Biochemist: The target is a PD-(D/E)XK nuclease family protein from Liberibacter: MFYKKHILVSGRIDQISISQKNIFIFEYKTHHHVPEEIECIPSSHIAQLSIYEKILKDSYPDKSLTCLLIYVSQPKIFIIPQDKLNKAFAEIETTIS

The starting binder is a nanobody, numbered sequentially along its chain: QVQLQESGGGLVQAGGSLRLSCAASGRTSNINLMGWFRQAPGKEREFVATISGIDGGTYYTDSVKGRFTISRDNAKNTVYLQMNSLKPDDTAVYYCAALLIYYDGDDLSGAEIYWGQGTQVTVSS

A model of the two together, with the target as the first chain:
């Protein structure tokens, strides 16, 4: 809601797919420095996804939402756990409130 | 467990057109996305276009919007990339990719990406 009003509209979701029960967010990264572990993913990449997730969750509260980061150069796929998304979003809320 | 076979690459003059095909075989029921990536000599692999097996949605990188069209024939498990108004900068090896998402019951248990062998597209001026 308030994110649509501020600066966070500058990024586009690369791909969303919506089914009856699920929403998938697919975010593609072309960086050739691919994180080895989920803990090495740049915090800005997680923050971006957390915002997308909250916007879509507000619009589709009855659907399950899954965020995938796809680093295309190796390739490597990360499924971002809900607790990491929640933590990143809470940090954003603290900053702007 | 998924095999991807690309075809349709070749040499073409600037302004020309090509149509790439990617046929998927094997365990295709779990394919959630199919798409095209490309890699020019000395450059990193970049995203070109995807089509969702879930809702048919498409997404394109900015440099190909309006020139390239991705489409899917679900009966044949085949994805196409129609490339029009080709430019020398489109010269690359084009790779088909398929993303599979797996569930253990209702819980997401993993995802895999499968790649084709690539097909060369060369655009001469």

Structural biologist: All the structures, and the effect of each sequence change, are computed predictions rather than measurements.

Biochemist: What happens with E to M at position 112, in the binder's CDR3?

Structural biologist: E112 only grazes the target's I77. Predicted binding is about the same, so the starting sequence remains the working design. M112 finds no lasting contact, and the binder's E44 stops packing against the target's H32. Position 112 seems to contribute little.

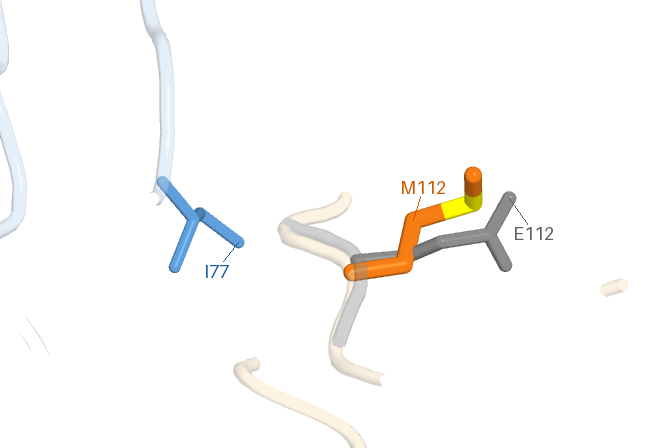
E to M at position 112 near the target's I77, with the old side chain gray, the new one orange and target residues blue. Here and below, any dashes link polar atoms that lie close in one sampled model; the description keeps to bonds found in a majority of the models.

Biochemist: What about L to V at position 108, also in CDR3?

Structural biologist: L108 rests against the target's T66 and I79. With valine, predicted binding is stronger, and this becomes the working design. V108 keeps T66 and trades I79 for F24. A shorter hydrophobic side chain may fit more comfortably against these strands.

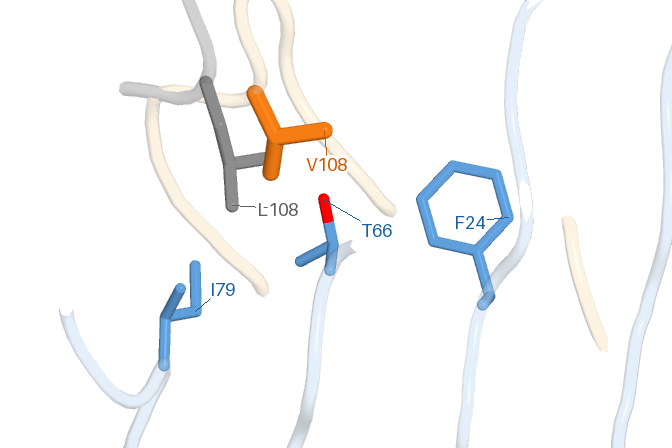
L to V at position 108, with the target's F24, T66 and I79.

Biochemist: How does Y to R at position 59, in CDR2, fare?

Structural biologist: Y59 lies against the target's D14, Q15 and I16, and hydrogen-bonds to the I16 backbone. Predicted binding is weaker, so tyrosine stays. R59 still touches D14 and Q15 and bonds to the D14 backbone, but loses I16. Despite the nearby aspartate, a flexible, positive side chain apparently brings no advantage.

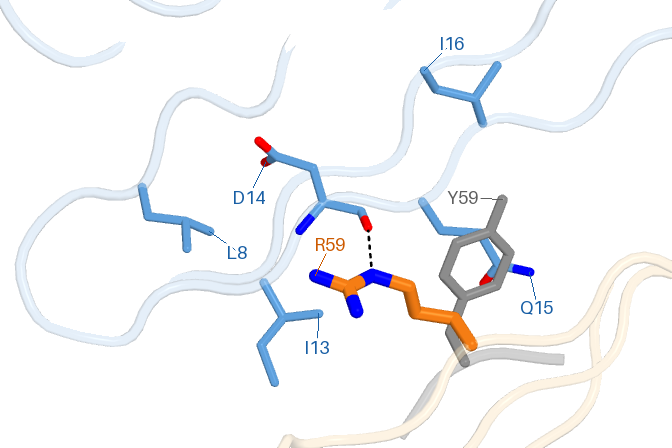
Y to R at position 59, with target residues including D14, Q15 and I16.

Biochemist: And I to R at position 54, in the same loop?

Structural biologist: I54 sits against the target's S17, S19 and F24. This variant's predicted binding is weaker, and it is set aside. The model cannot place it reliably, so its contacts are unknown. A long, charged side chain may be ill suited to the spot beside F24.

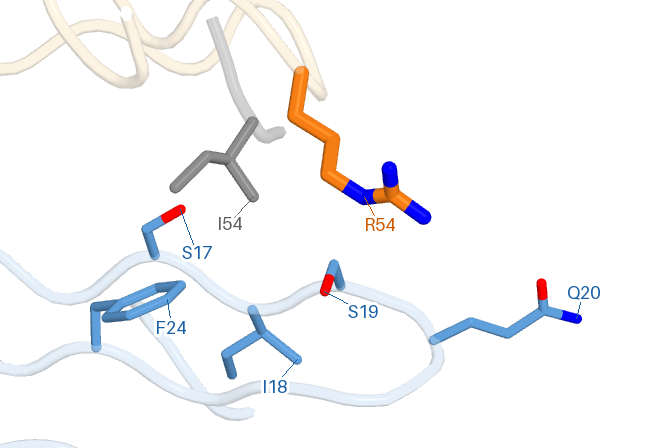
I to R at position 54, with target residues including S17, S19 and F24.

Biochemist: What does I to V at position 54 do?

Structural biologist: It shortens the side chain touching the target's S17, S19 and F24. Predicted binding hardly moves, and isoleucine stays. V54 retains only S19, while the binder's N32 gains a hydrogen bond to the target's S17. Isoleucine's full reach appears dispensable.

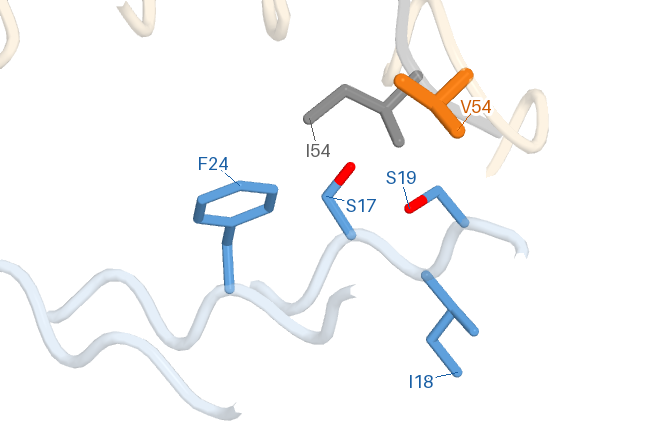
I to V at position 54, with the target's S17, I18, S19 and F24.

Biochemist: What about Y to W at position 103, in CDR3?

Structural biologist: Y103 leans on the target's F24. There is no real change in predicted binding, so tyrosine remains. W103 keeps F24 and also reaches the target's N22. Either ring probably covers the phenylalanine adequately.

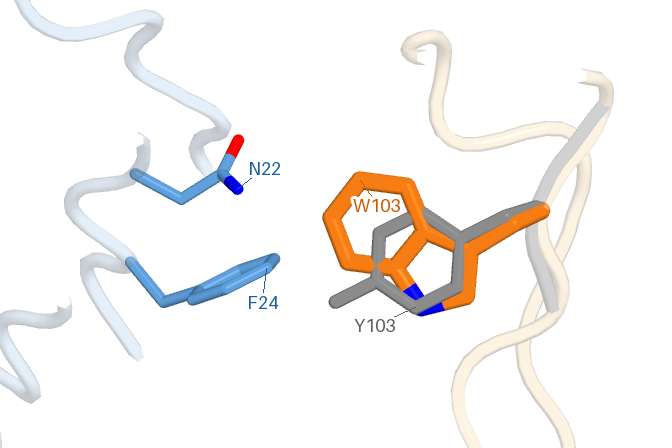
Y to W at position 103, with the target's N22 and F24.

Biochemist: What comes of T to I at position 50, in CDR2?

Structural biologist: T50 forms a hydrogen bond with the target's Q15. Predicted binding is far weaker, and the change is dropped. No dependable arrangement of the complex emerges. Isoleucine branches like threonine but is larger and has no hydroxyl, so either the lost bond or the added bulk could be responsible.

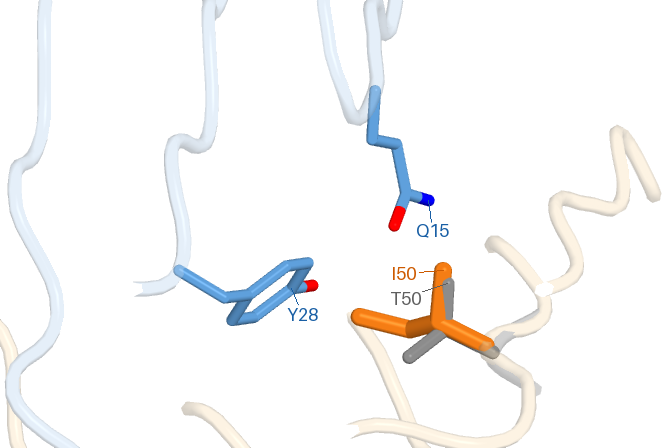
T to I at position 50, laid onto the earlier design's pose, with the target's Q15 and Y28.

Biochemist: And I to Y at position 54?

Structural biologist: That replaces the isoleucine against the target's S17, S19 and F24 with a ring. Predicted binding holds level, and the working design stands. Y54 touches I18, S19 and F24, with small gains and losses elsewhere. Since valine and tyrosine are both tolerated, arginine's trouble may be charge more than size.

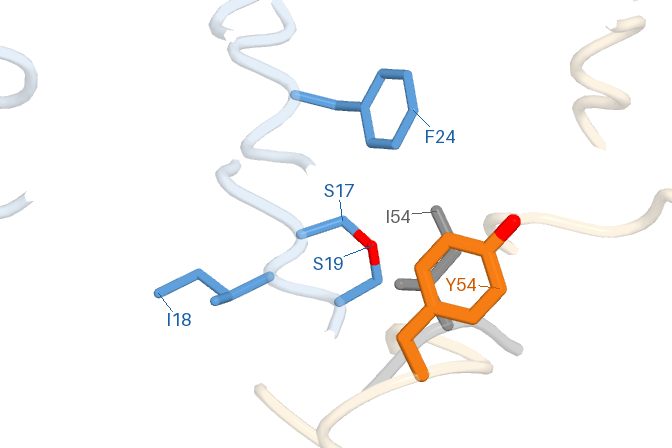
I to Y at position 54, with the target's S17, I18, S19 and F24.

Biochemist: How about D to N at position 106, in CDR3?

Structural biologist: D106 just brushes the target's K21. Predicted binding is essentially unchanged, and aspartate stays. N106 has no consistent partner. Removing the negative charge costs little, which suggests that any attraction to the lysine is unimportant.

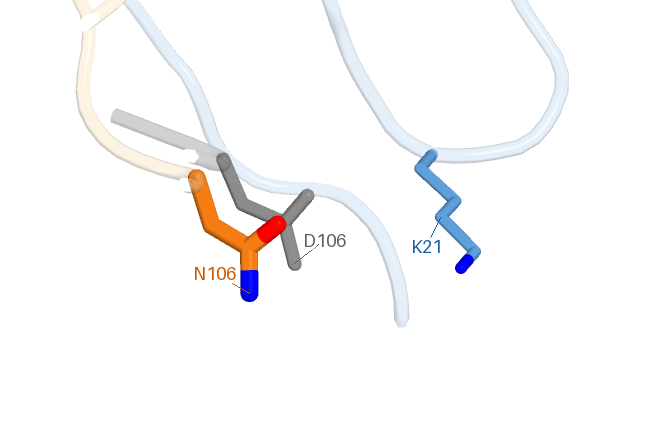
D to N at position 106, with the target's K21.

Biochemist: What does T to F at position 50 give?

Structural biologist: It removes the hydroxyl that bonds to the target's Q15. The result is much weaker predicted binding, so threonine stays. The variant's placement is uncertain. Phenylalanine cannot replace that bond, and its ring may crowd the target's Q15 and Y28.

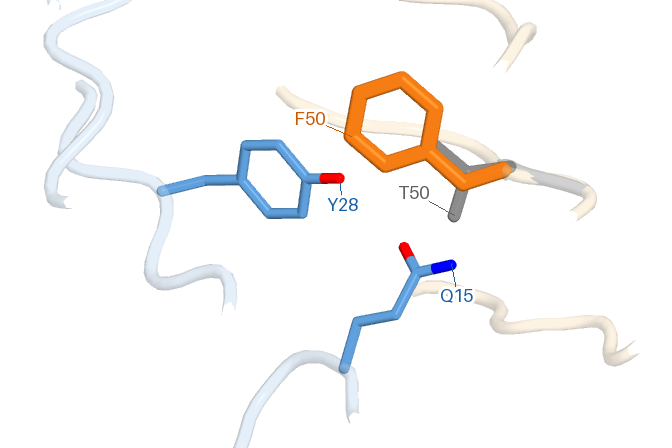
T to F at position 50, laid onto the earlier design's pose, with the target's Q15 and Y28.

Biochemist: And T to M at position 50?

Structural biologist: Threonine's bond to the target's Q15 is again at stake. Predicted binding is far weaker, and methionine is not kept. The model settles on no clear binding mode. Even a flexible side chain is not accommodated, so rigidity alone is unlikely to be the problem.

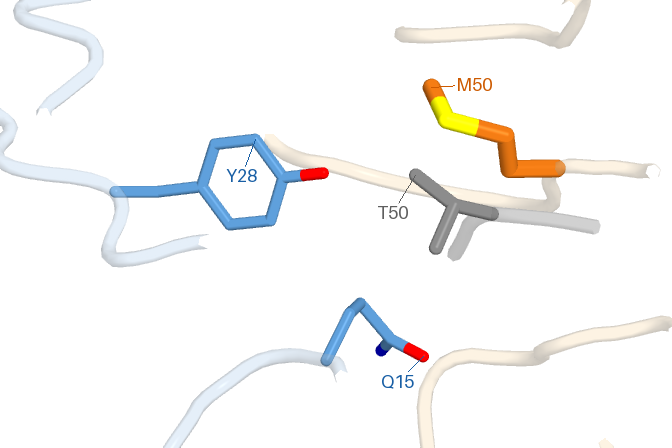
T to M at position 50, with the target's Q15 and Y28.

Biochemist: What about T to Y at position 50?

Structural biologist: The small side chain bonded to the target's Q15 gives way to a ring with its own hydroxyl. Predicted binding is much weaker here too, and T50 remains. There is no trustworthy structure, but tyrosine's hydroxyl would sit much farther out. All four replacements are larger than threonine, so the site probably needs something small, perhaps with a hydroxyl close to the backbone.

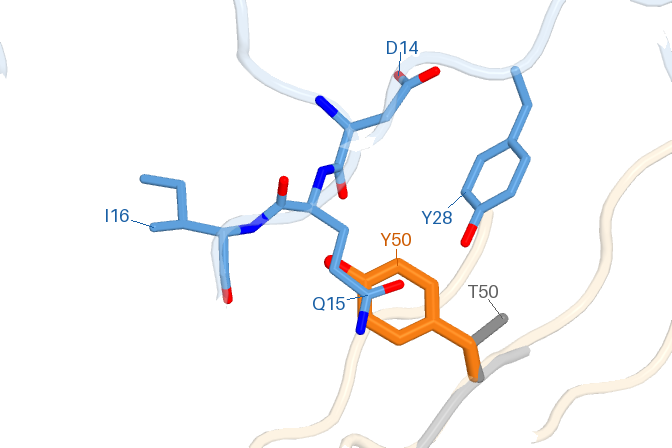
T to Y at position 50, laid onto the earlier design's pose, with the target's D14, Q15, I16 and Y28.

Biochemist: How does Y to N at position 59 turn out?

Structural biologist: Y59 contacts the target's D14, Q15 and I16, including the I16 backbone bond. Predicted binding stays about where it was, and tyrosine is retained. N59 touches only D14 and bonds to its backbone. The binder's G57 and N32 gain hydrogen bonds to the target's Q15 and S17 respectively, which may compensate. The ring is evidently not essential in this design.

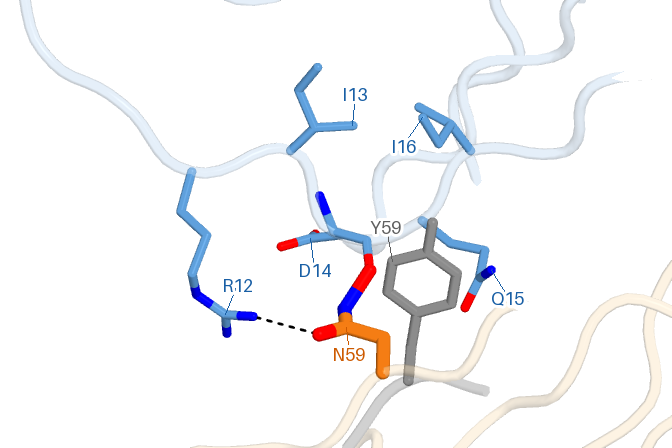
Y to N at position 59, with target residues including D14, Q15 and I16.

Biochemist: What about A to P at position 111, in CDR3?

Structural biologist: A111 touches the target's I77. Proline makes predicted binding stronger and joins V108 in the working design. P111 covers both I77 and I79. Its ring adds nonpolar surface against these isoleucines and may also stiffen the loop. Other contacts shift too: the binder's N32 meets the target's F26, its F37 moves from Y28 and V72 to P75, and its Y59 loses the I16 backbone bond.

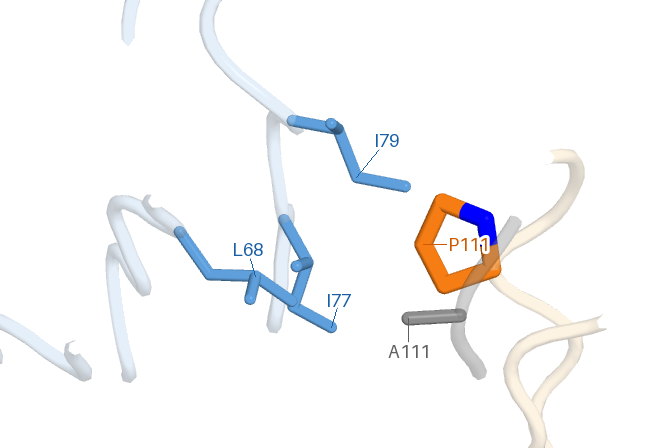
A to P at position 111, with the target's L68, I77 and I79.

Biochemist: And Y to H at position 59?

Structural biologist: Y59 now rests on the target's D14 and Y28. With histidine, predicted binding is far weaker, so tyrosine stays. H59 keeps both partners, adds Q15 and bonds to the D14 backbone. Elsewhere, the binder's N32 leaves the target's F26, and its Y103 loses a hydrogen bond to the target's T66. These contacts don't readily explain so large a drop, especially as asparagine was tolerated before P111 came in.

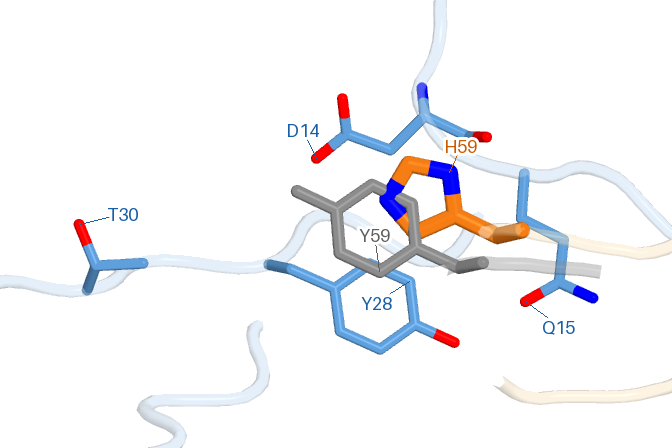
Y to H at position 59, with the target's D14, Q15, Y28 and T30.

Biochemist: What happens with G to S at position 57, in CDR2?

Structural biologist: G57 hydrogen-bonds to the target's Q15 through its backbone. Predicted binding is stronger, and serine enters the working design. S57 preserves that bond and adds hydrogen bonds to Q15 and the I16 backbone. A small hydroxyl side chain seems well matched to the polar groups along this strand.

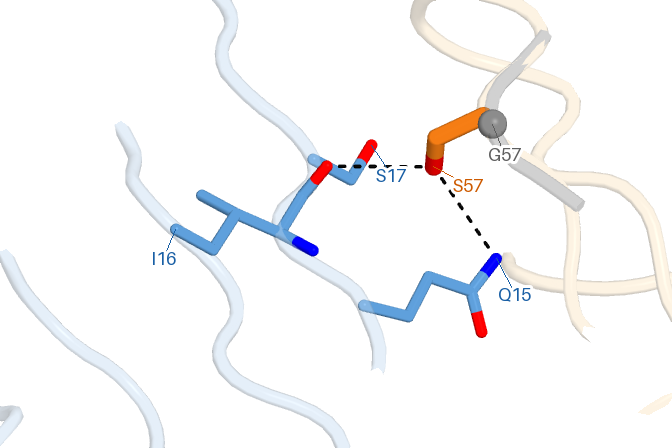
G to S at position 57, with the target's Q15, I16 and S17.

Biochemist: How about S to Y at position 52, in the same loop?

Structural biologist: S52 hydrogen-bonds to the target's S17. Tyrosine leaves predicted binding far weaker and is rejected. The model gives no convincing complex. As at position 50, a large ring probably cannot fit where a short side chain makes a close polar contact.

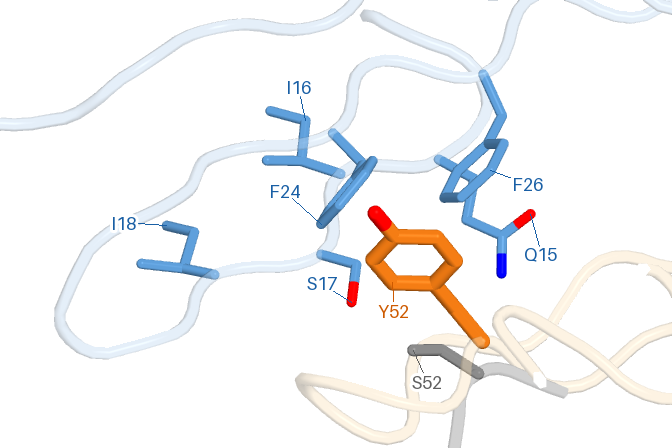
S to Y at position 52, laid onto the earlier design's pose, with target residues including S17, F24 and F26.

Biochemist: And L to Y at position 99, in CDR3?

Structural biologist: L99 now sits against the target's I77. Predicted binding is much weaker, so leucine stays. Y99 touches both I77 and P75, while the binder's N32 loses the target's F26. The larger, more polar ring may disturb the hydrophobic packing, though the contacts alone don't account for the size of the loss.

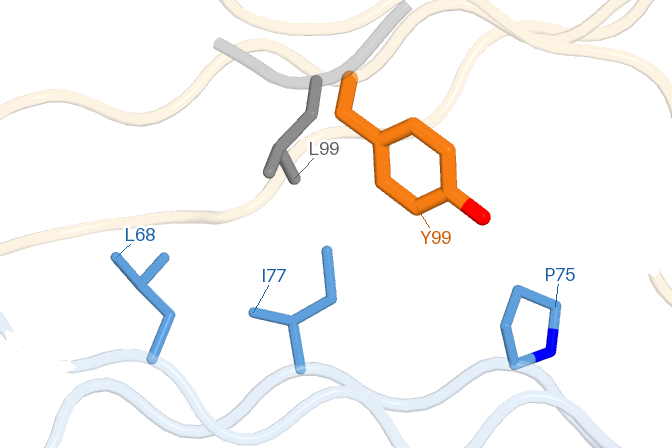
L to Y at position 99, with the target's L68, P75 and I77.

Biochemist: Which design is best overall?

Structural biologist: The one combining L to V at position 108, A to P at position 111 and G to S at position 57. Its predicted binding is far stronger than the starting nanobody's, though the modelled interface is only moderately certain.

Its sequence is: QVQLQESGGGLVQAGGSLRLSCAASGRTSNINLMGWFRQAPGKEREFVATISGIDGSTYYTDSVKGRFTISRDNAKNTVYLQMNSLKPDDTAVYYCAALLIYYDGDDVSGPEIYWGQGTQVTVSS

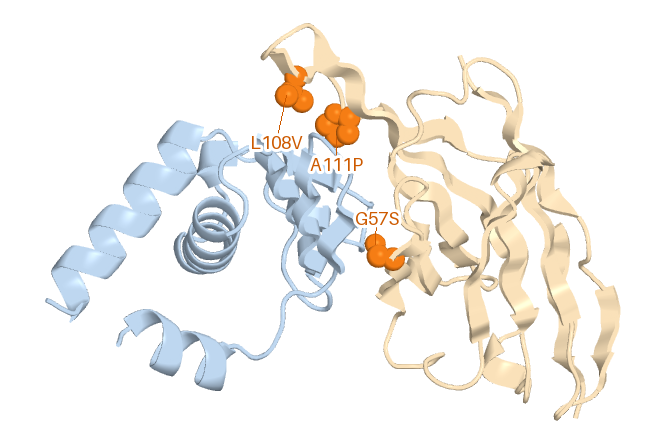
The final complex, with the target pale blue, the binder pale orange and the side chains that differ from the start as orange spheres.

Biochemist: So what does this target want from a binder?

Structural biologist: Along the target's strand from Q15 to I18, the predictions favor small, hydrogen-bonding side chains in CDR2. Serine suits positions 52 and 57, alongside D55, and threonine suits position 50, where it bonds to the target's Y28 in the final model. Tyrosine remains the preferred residue at 59.

Against the target's hydrophobic F24, L68, I77 and I79, they favor compact nonpolar residues in CDR3: leucine at 99, valine at 108 and proline at 111, with I101, I113 and a ring at 103 completing the cover. The binder's N32 and L33 meet the target's F26, and its framework F37, F47 and W115 cover the target's Y28, V72 and P75, though none of these was varied.

Binder positions 106 and 112 look peripheral, and 54 accepts uncharged side chains of different sizes. The predictions argue against larger residues at 50, tyrosine at 52 or 99, arginine at 54 or 59, and histidine at 59.